Researcher: The target is a DUF4440 domain-containing protein from Bacillales: MIEYEKIHLDAGNRRDKEKVLEILHPDFYEFGQSGTIITRQDLEQTELSPDNFSIRNYQVHRLSADSKLCTYQLENTSTNNLSNRSSLWVLHQNQWKLLFHQGTRAEQPADMP

The starting binder is a nanobody: QVQLVESGGGLVQAGDSLRVSCAGSGFTFSRYNLGWFRQAPGKEREFVASITDEGYIFYADSVRGRFTISRDNAESMMYLQMNSLKPEDTAVYYCAAVLFSAGRLRRPSDFTYWGQGTQVTVSS

Co-folded model of the target and the binder:
Amino acid sequence: MIEYEKIHLDAGNRRDKEKVLEILHPDFYEFGQSGTIITRQDLEQTELSPDNFSIRNYQVHRLSADSKLCTYQLENTSTNNLSNRSSLWVLHQNQWKLLFHQGTRAEQPADMP
Amino acid sequence: QVQLVESGGGLVQAGDSLRVSCAGSGFTFSRYNLGWFRQAPGKEREFVASITDEGYIFYADSVRGRFTISRDNAESMMYLQMNSLKPEDTAVYYCAAVLFSAGRLRRPSDFTYWGQGTQVTVSS
Repeated sequence: MIEYEKIHLDAGNRRDKEKVLEILHPDFYEFGQSGTIITRQDLEQTELSPDNFSIRNYQVHRLSADSKLCTYQLENTSTNNLSNRSSLWVLHQNQWKLLFHQGTRAEQPADMP
Repeated sequence: QVQLVESGGGLVQAGDSLRVSCAGSGFTFSRYNLGWFRQAPGKEREFVASITDEGYIFYADSVRGRFTISRDNAESMMYLQMNSLKPEDTAVYYCAAVLFSAGRLRRPSDFTYWGQGTQVTVSS
């Protein structure tokens, strides 16, 4: 699953977002790290920042034969922002598609218990 | 203590380009979602563009392809590059900011802080 996750985080794919849109479920939506709501239609009309990301502690939780919950920590090394991420991947037309993504902004480690 | 100050407005001719700027102070600029709105005389304030704290960029249909929003977090600046200006773009341009929003950053009610505005006038 991590290879699918890297597709929407890749700077080149974010600059030319055709591959990002290919991995999205038709009903995709996202809760951004600051609480904003972003739909698939929004992403069809938006530009994505081609930032550099580092994934840490990537975990895959199998929910069924056709659904997986993936969780990880994401560092944006271009802005030094940290977040906790969840991605719901589903099998749709024999392809893994991202149905839902959520970020929650995290503070520096010194600000967390 | 959050302050937003627009600059760079002026009088231009149709077809010209103009760049307006928004300087932020009194807050951690990189943590805020930002937007540009505009208001023509006798009209409601309308959405122009927004940029999230994660770098998602949105445009009103009327400006897509002509306007470019950007942000420089290191300098605490947001910009709106306006190309191929039309008389219909004549308005006061406002910058706006919000730390957290449950909305889609398209409506004035999605934003907490506002600048005083800068006038852009496009003559035919």

How does it sit on the target?

Modeller: The structures and the effects on binding are all computed, not measured. Numbering is sequential along each chain, with no antibody scheme.

In CDR2, D53 and E54 form salt bridges with target R105 and R85 respectively, while Y56 lies against target I38, L43 and L48. In CDR3, S101 and G103 hydrogen-bond backbone to backbone with target S34, T36 and I37, and R104 and R106 pair with target D42. From CDR1, R31 pairs with target E107 and N33 hydrogen-bonds to target S34. Each variant is compared with its parent, the best design so far.

Researcher: What does I57Y do in CDR2?

Modeller: Predicted binding is about the same, so the parent stays. Tyrosine keeps the backbone hydrogen bond to target T46 but loses isoleucine's packing and backbone bond with target E47. Those E47 contacts appear dispensable.

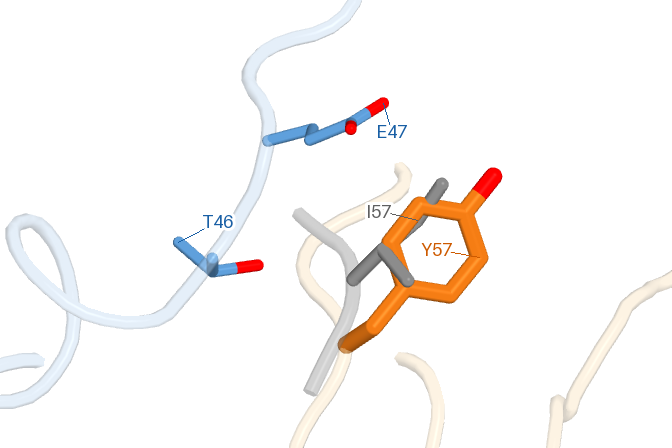
I57Y beside target T46 and E47, with the old side chain gray, the new one orange and target residues blue. Dashes in these pictures mark polar contacts in a single prediction; only those that persist from model to model count as bonds in the text.

Researcher: And G103E in CDR3?

Modeller: The predicted effect is strongly negative. Glycine's backbone bond with target I37 disappears, and glutamate only grazes target G35, T36 and I37. Having no side chain probably lets glycine bring the two backbones close enough to pair.

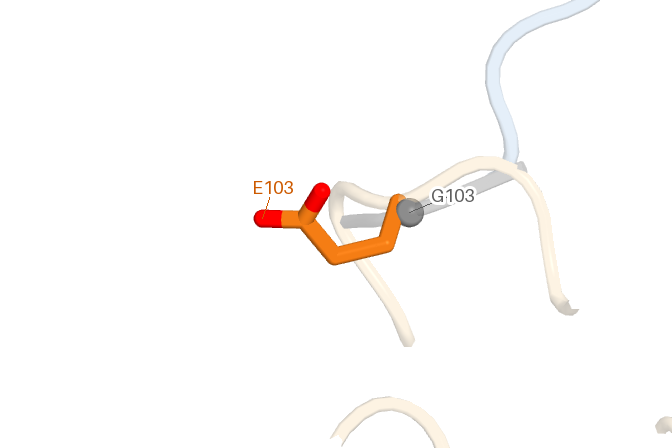
G103E, with no target residue near enough to be drawn.

Researcher: What about R104E, next door?

Modeller: Predicted binding is weaker. Arginine rests on target I37 and forms a salt bridge with target D42, whereas glutamate finds no lasting contact. A negative side chain is likely a poor neighbor for that aspartate.

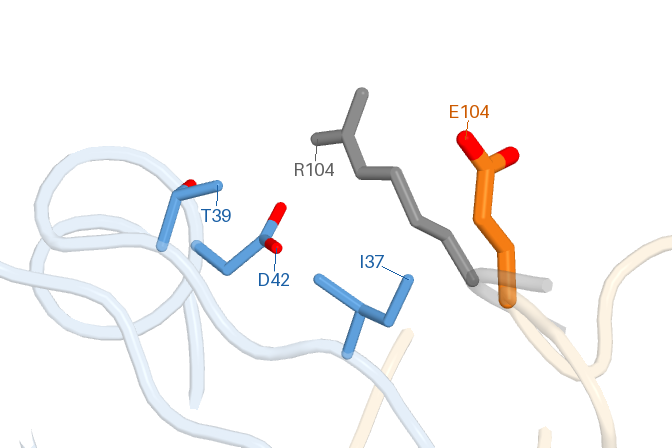
R104E with target I37, T39 and D42.

Researcher: How does D53V/I57V/L99Y fare?

Modeller: It is predicted to impair binding greatly. V53 still touches target Q33 and S34, but cannot make aspartate's hydrogen bonds to them or its salt bridge to target R105. Binder E54 also loses its bridge to target R85, though it gains bonds to S34. V57 keeps isoleucine's contacts.

In CDR3, Y99 turns a marginal contact into hydrogen bonds with target R105 and packing against R105, P109 and M112. The lost charge pairs may outweigh these gains, but the changes cannot be judged separately.

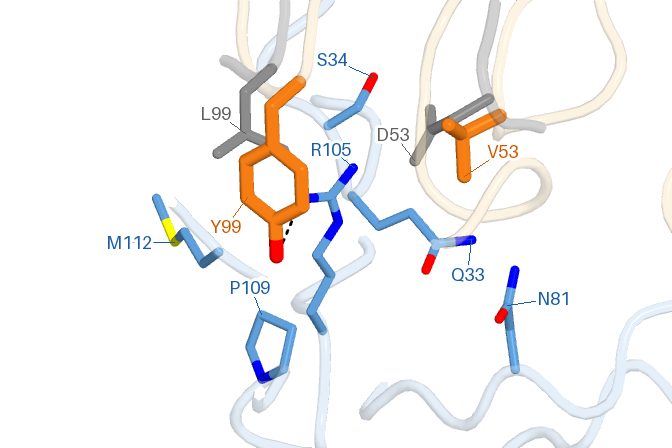
D53V and L99Y among target Q33, S34, R105, P109 and M112.

Researcher: What happens with G55Y/S101D/L105S?

Modeller: The predicted effect is negative. In CDR2, Y55 reaches target S49, D51 and T79, where glycine made little contact. D101 keeps serine's backbone bonds and adds a hydrogen bond to target T36. However, S105 gives up leucine's packing against that threonine, and binder R106 loses its bridge to target D42. The CDR3 losses may matter more than the added contacts.

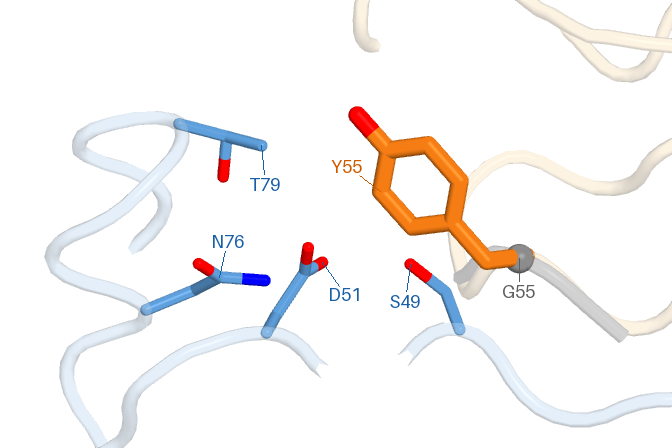
G55Y with target S49, D51, N76 and T79.

Researcher: And E54T/G55H/R106N?

Modeller: Predicted binding is much weaker. T54 still touches target Q33 but loses glutamate's bond to its backbone and the salt bridge to target R85. N106 no longer engages target D42, while H55 settles against target S49. Removing charge pairs from both loops is a plausible cause, though neither loss is isolated.

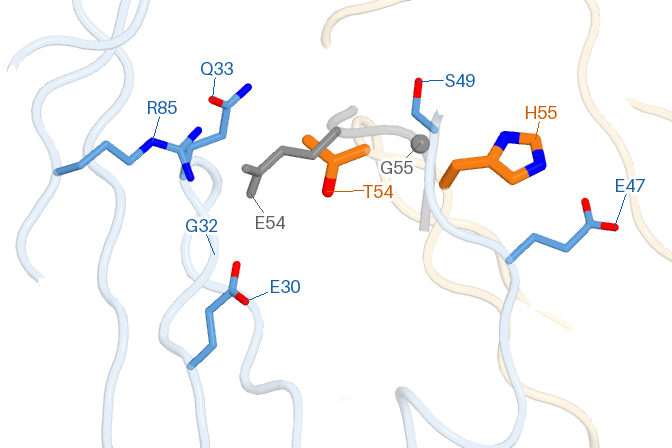
E54T and G55H near target E30, Q33, S49 and R85.

Researcher: What does I57A give?

Modeller: It is predicted to improve binding, and becomes the parent. Alanine keeps the backbone bond to target T46 and drops the contacts with target E47. Elsewhere, binder R31 loses its backbone bond to target R105, and binder D53 and E54 lose some packing. The contacts do not explain the gain, especially as tyrosine also lets go of E47 without benefit.

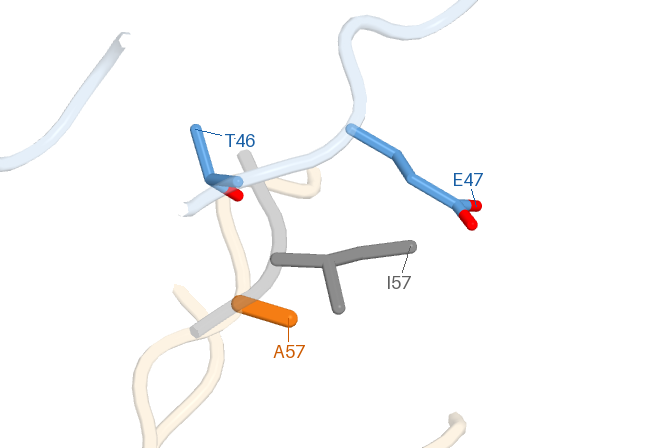
I57A beside target T46 and E47.

Researcher: On that parent, what about E54D?

Modeller: The predicted effect is strongly negative. Like glutamate, aspartate pairs with target R85, bonds to the backbone of target Q33 and sits near the like-charged target E30. It even adds a hydrogen bond to Q33, so the contacts offer no clear reason. Perhaps the shorter side chain reaches the same partners with poorer geometry.

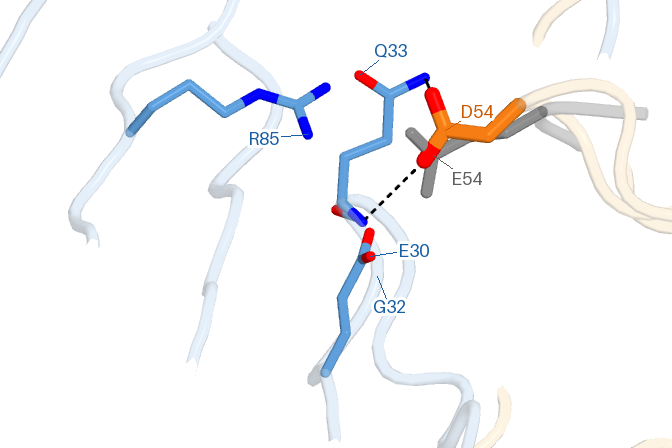
E54D with target E30, G32, Q33 and R85.

Researcher: How does S30P/N33Q/F100L compare?

Modeller: Predicted binding is stronger, and these changes join I57A in the parent. Where N33 bonded to target S34, the longer binder Q33 lies against it, bonds to its backbone and also hydrogen-bonds to target T36. L100 touches target S34 as phenylalanine did, and position 30 in CDR1 has no stable contact before or after. Binder T52 gains packing against target T36, while R104 loses its packing against target I37. Glutamine's reach is a tempting explanation, but any of the three changes could contribute.

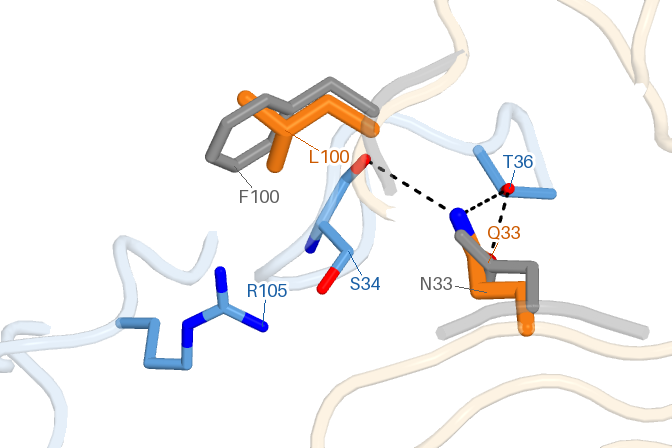
N33Q and F100L with target S34, T36 and R105.

Researcher: What about D53W/E54N/G55Q?

Modeller: It is predicted to impair binding severely. No reliable pose emerges, so the new contacts are unknown. The variant removes the acids that pair with target R105 and R85 and adds bulk to CDR2, either of which could unseat the loop.

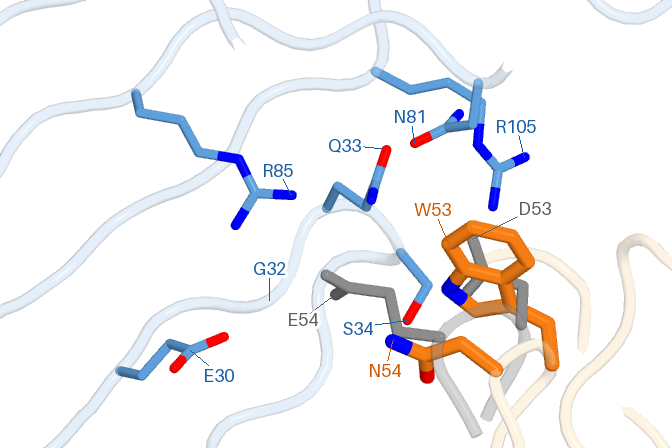
D53W and E54N with target E30, Q33, S34, R85 and R105.

Researcher: And Y32F/Y56H/F58M?

Modeller: Predicted binding is far weaker. H56 still meets target I38 and L48 and adds T46, but lacks tyrosine's hydrogen bond to target E30 and its packing against L43. M58 only brushes target T46, whereas phenylalanine rested on target D42. Position 32 in CDR1 has no steady contact either way, which points to the CDR2 aromatics without proving them responsible.

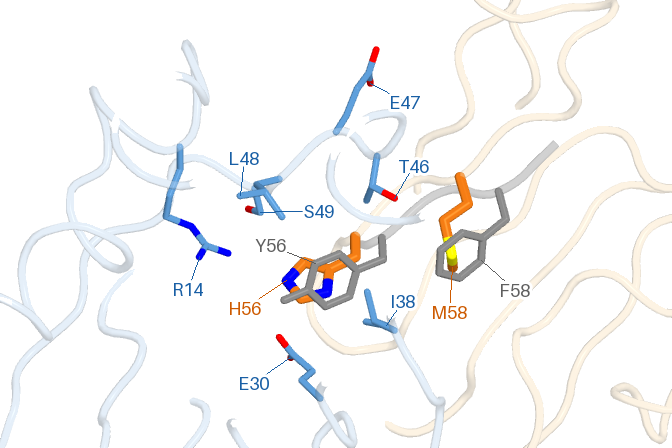
Y56H and F58M near target E30, I38, T46 and L48.

Researcher: What does S101L do?

Modeller: Its predicted effect is strongly negative. The backbone bonds to target S34 and T36 survive, but binder Q33 loses its hold on both residues. The larger leucine may displace that glutamine, so a change can keep its own contacts while disrupting another loop's.

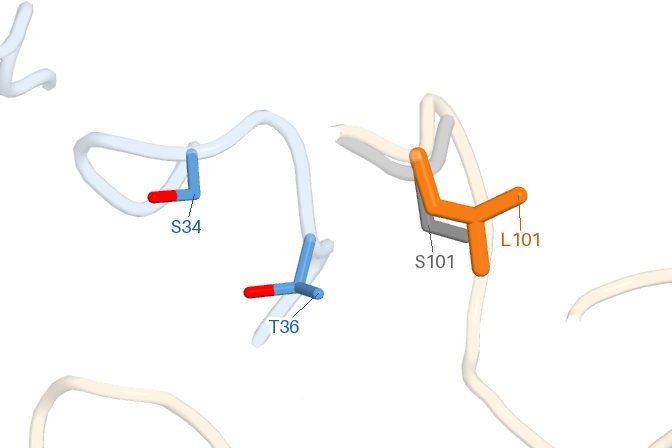
S101L beside target S34 and T36.

Researcher: And Q33I in the binder?

Modeller: Predicted binding is much weaker. Isoleucine still packs against target S34, but its nonpolar side chain cannot replace glutamine's hydrogen bonds to S34 and T36. Binder T52 also loses contact with target T36, and G103 loses its backbone bond to target I37. This single change supports a need for a hydrogen-bonding side chain here.

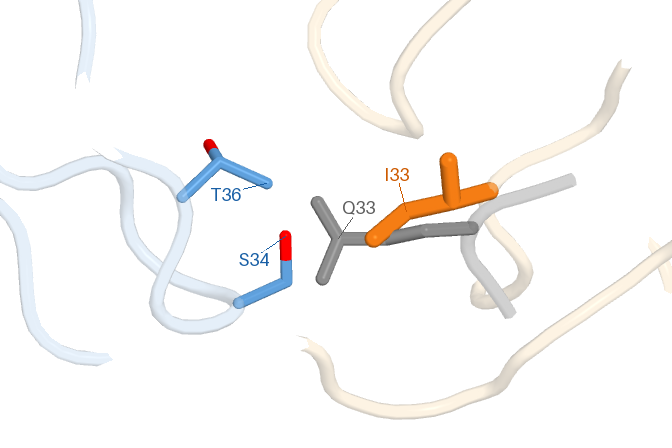
Binder Q33I beside target S34 and T36.

Researcher: How about T28K in CDR1?

Modeller: The predicted effect is neutral, and the parent is retained. Threonine and lysine both merely skim target D111. No salt bridge forms, so an opposite charge nearby seems insufficient at this edge of the interface.

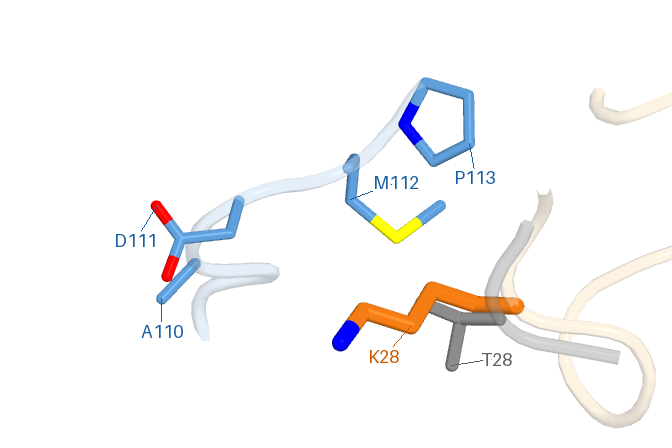
T28K near target A110, D111, M112 and P113.

Researcher: What comes of L99G/L100Q/S101T?

Modeller: It is predicted to impair binding. Position 99 remains marginal, Q100 loses leucine's packing against target S34, and T101 keeps the backbone bonds. Binder Q33 trades its contacts with target S34 and T36 for a different hydrogen bond to S34. That echoes S101L, although threonine cannot be singled out here.

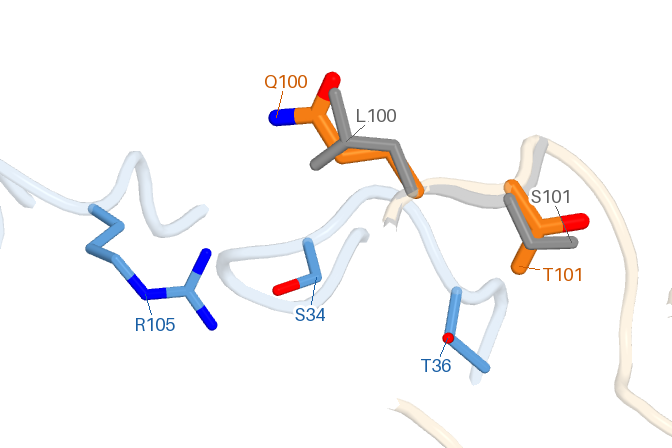
S101T and L100Q with target S34, T36 and R105.

Researcher: And T28Y/E54T/G103Y?

Modeller: The predicted effect is strongly negative, and the pose is too uncertain to read contacts from. In the parent, T28 is peripheral, E54 pairs with target R85, and G103 bonds to target I37. The results for E54D and G103E make positions 54 and 103 the likelier culprits.

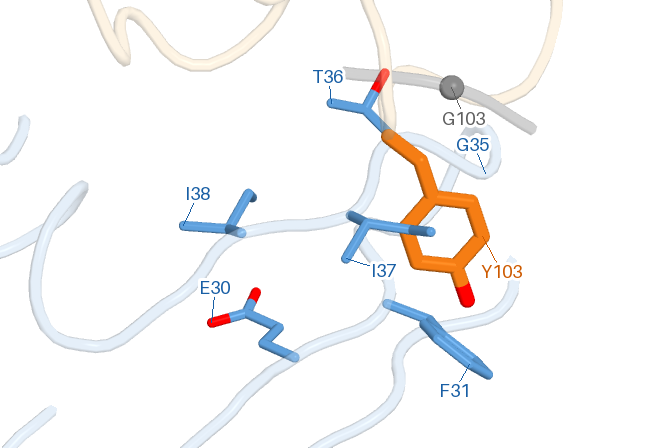
G103Y laid onto the parent's pose, with target E30, F31, G35, T36, I37 and I38.

Researcher: What about Q33E/G55K/R104K?

Modeller: Predicted binding is far weaker, with no dependable placement of the binder. Glutamate lacks the amide that lets binder Q33 donate a hydrogen bond to the backbone of target S34. K55 adds bulk and charge where glycine hardly met the target, and K104 keeps the charge that faced target D42 but alters its shape. Their individual effects remain unresolved.

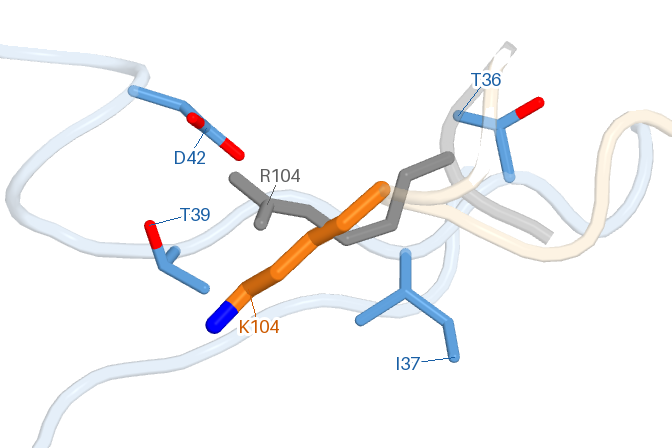
R104K laid onto the parent's pose, with target T36, I37, T39 and D42.

Researcher: Which design is best overall?

Modeller: The one carrying S30P/N33Q/I57A/F100L. Its predicted binding is stronger than the starting design's, and its interface is modelled with moderate confidence.

Its sequence is: QVQLVESGGGLVQAGDSLRVSCAGSGFTFPRYQLGWFRQAPGKEREFVASITDEGYAFYADSVRGRFTISRDNAESMMYLQMNSLKPEDTAVYYCAAVLLSAGRLRRPSDFTYWGQGTQVTVSS

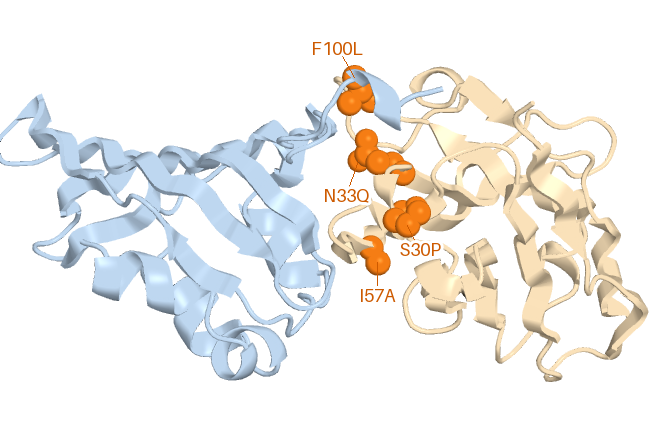
The final complex, with the target pale blue, the binder pale orange and side chains that differ from the start as orange spheres.

Researcher: What does this target want from a binder?

Modeller: The predictions favor matched charges: binder D53 and E54 facing target R105 and R85, and binder R104 and R106 facing target D42. At 54, glutamate's length seems to matter even when the charge is kept. Along target S34 to I37, they favor a hydrogen-bonding glutamine at binder 33, a small serine at 101 and glycine at 103. Alanine is preferred at 57.

With less certainty, since the evidence comes from combined changes, they favor aromatic Y56 and F58 and leucines at binder 100 and 105. They argue against a negative charge at 104, bulk at 101 or 103, a nonpolar residue at 33, and giving up salt bridges in exchange for extra packing.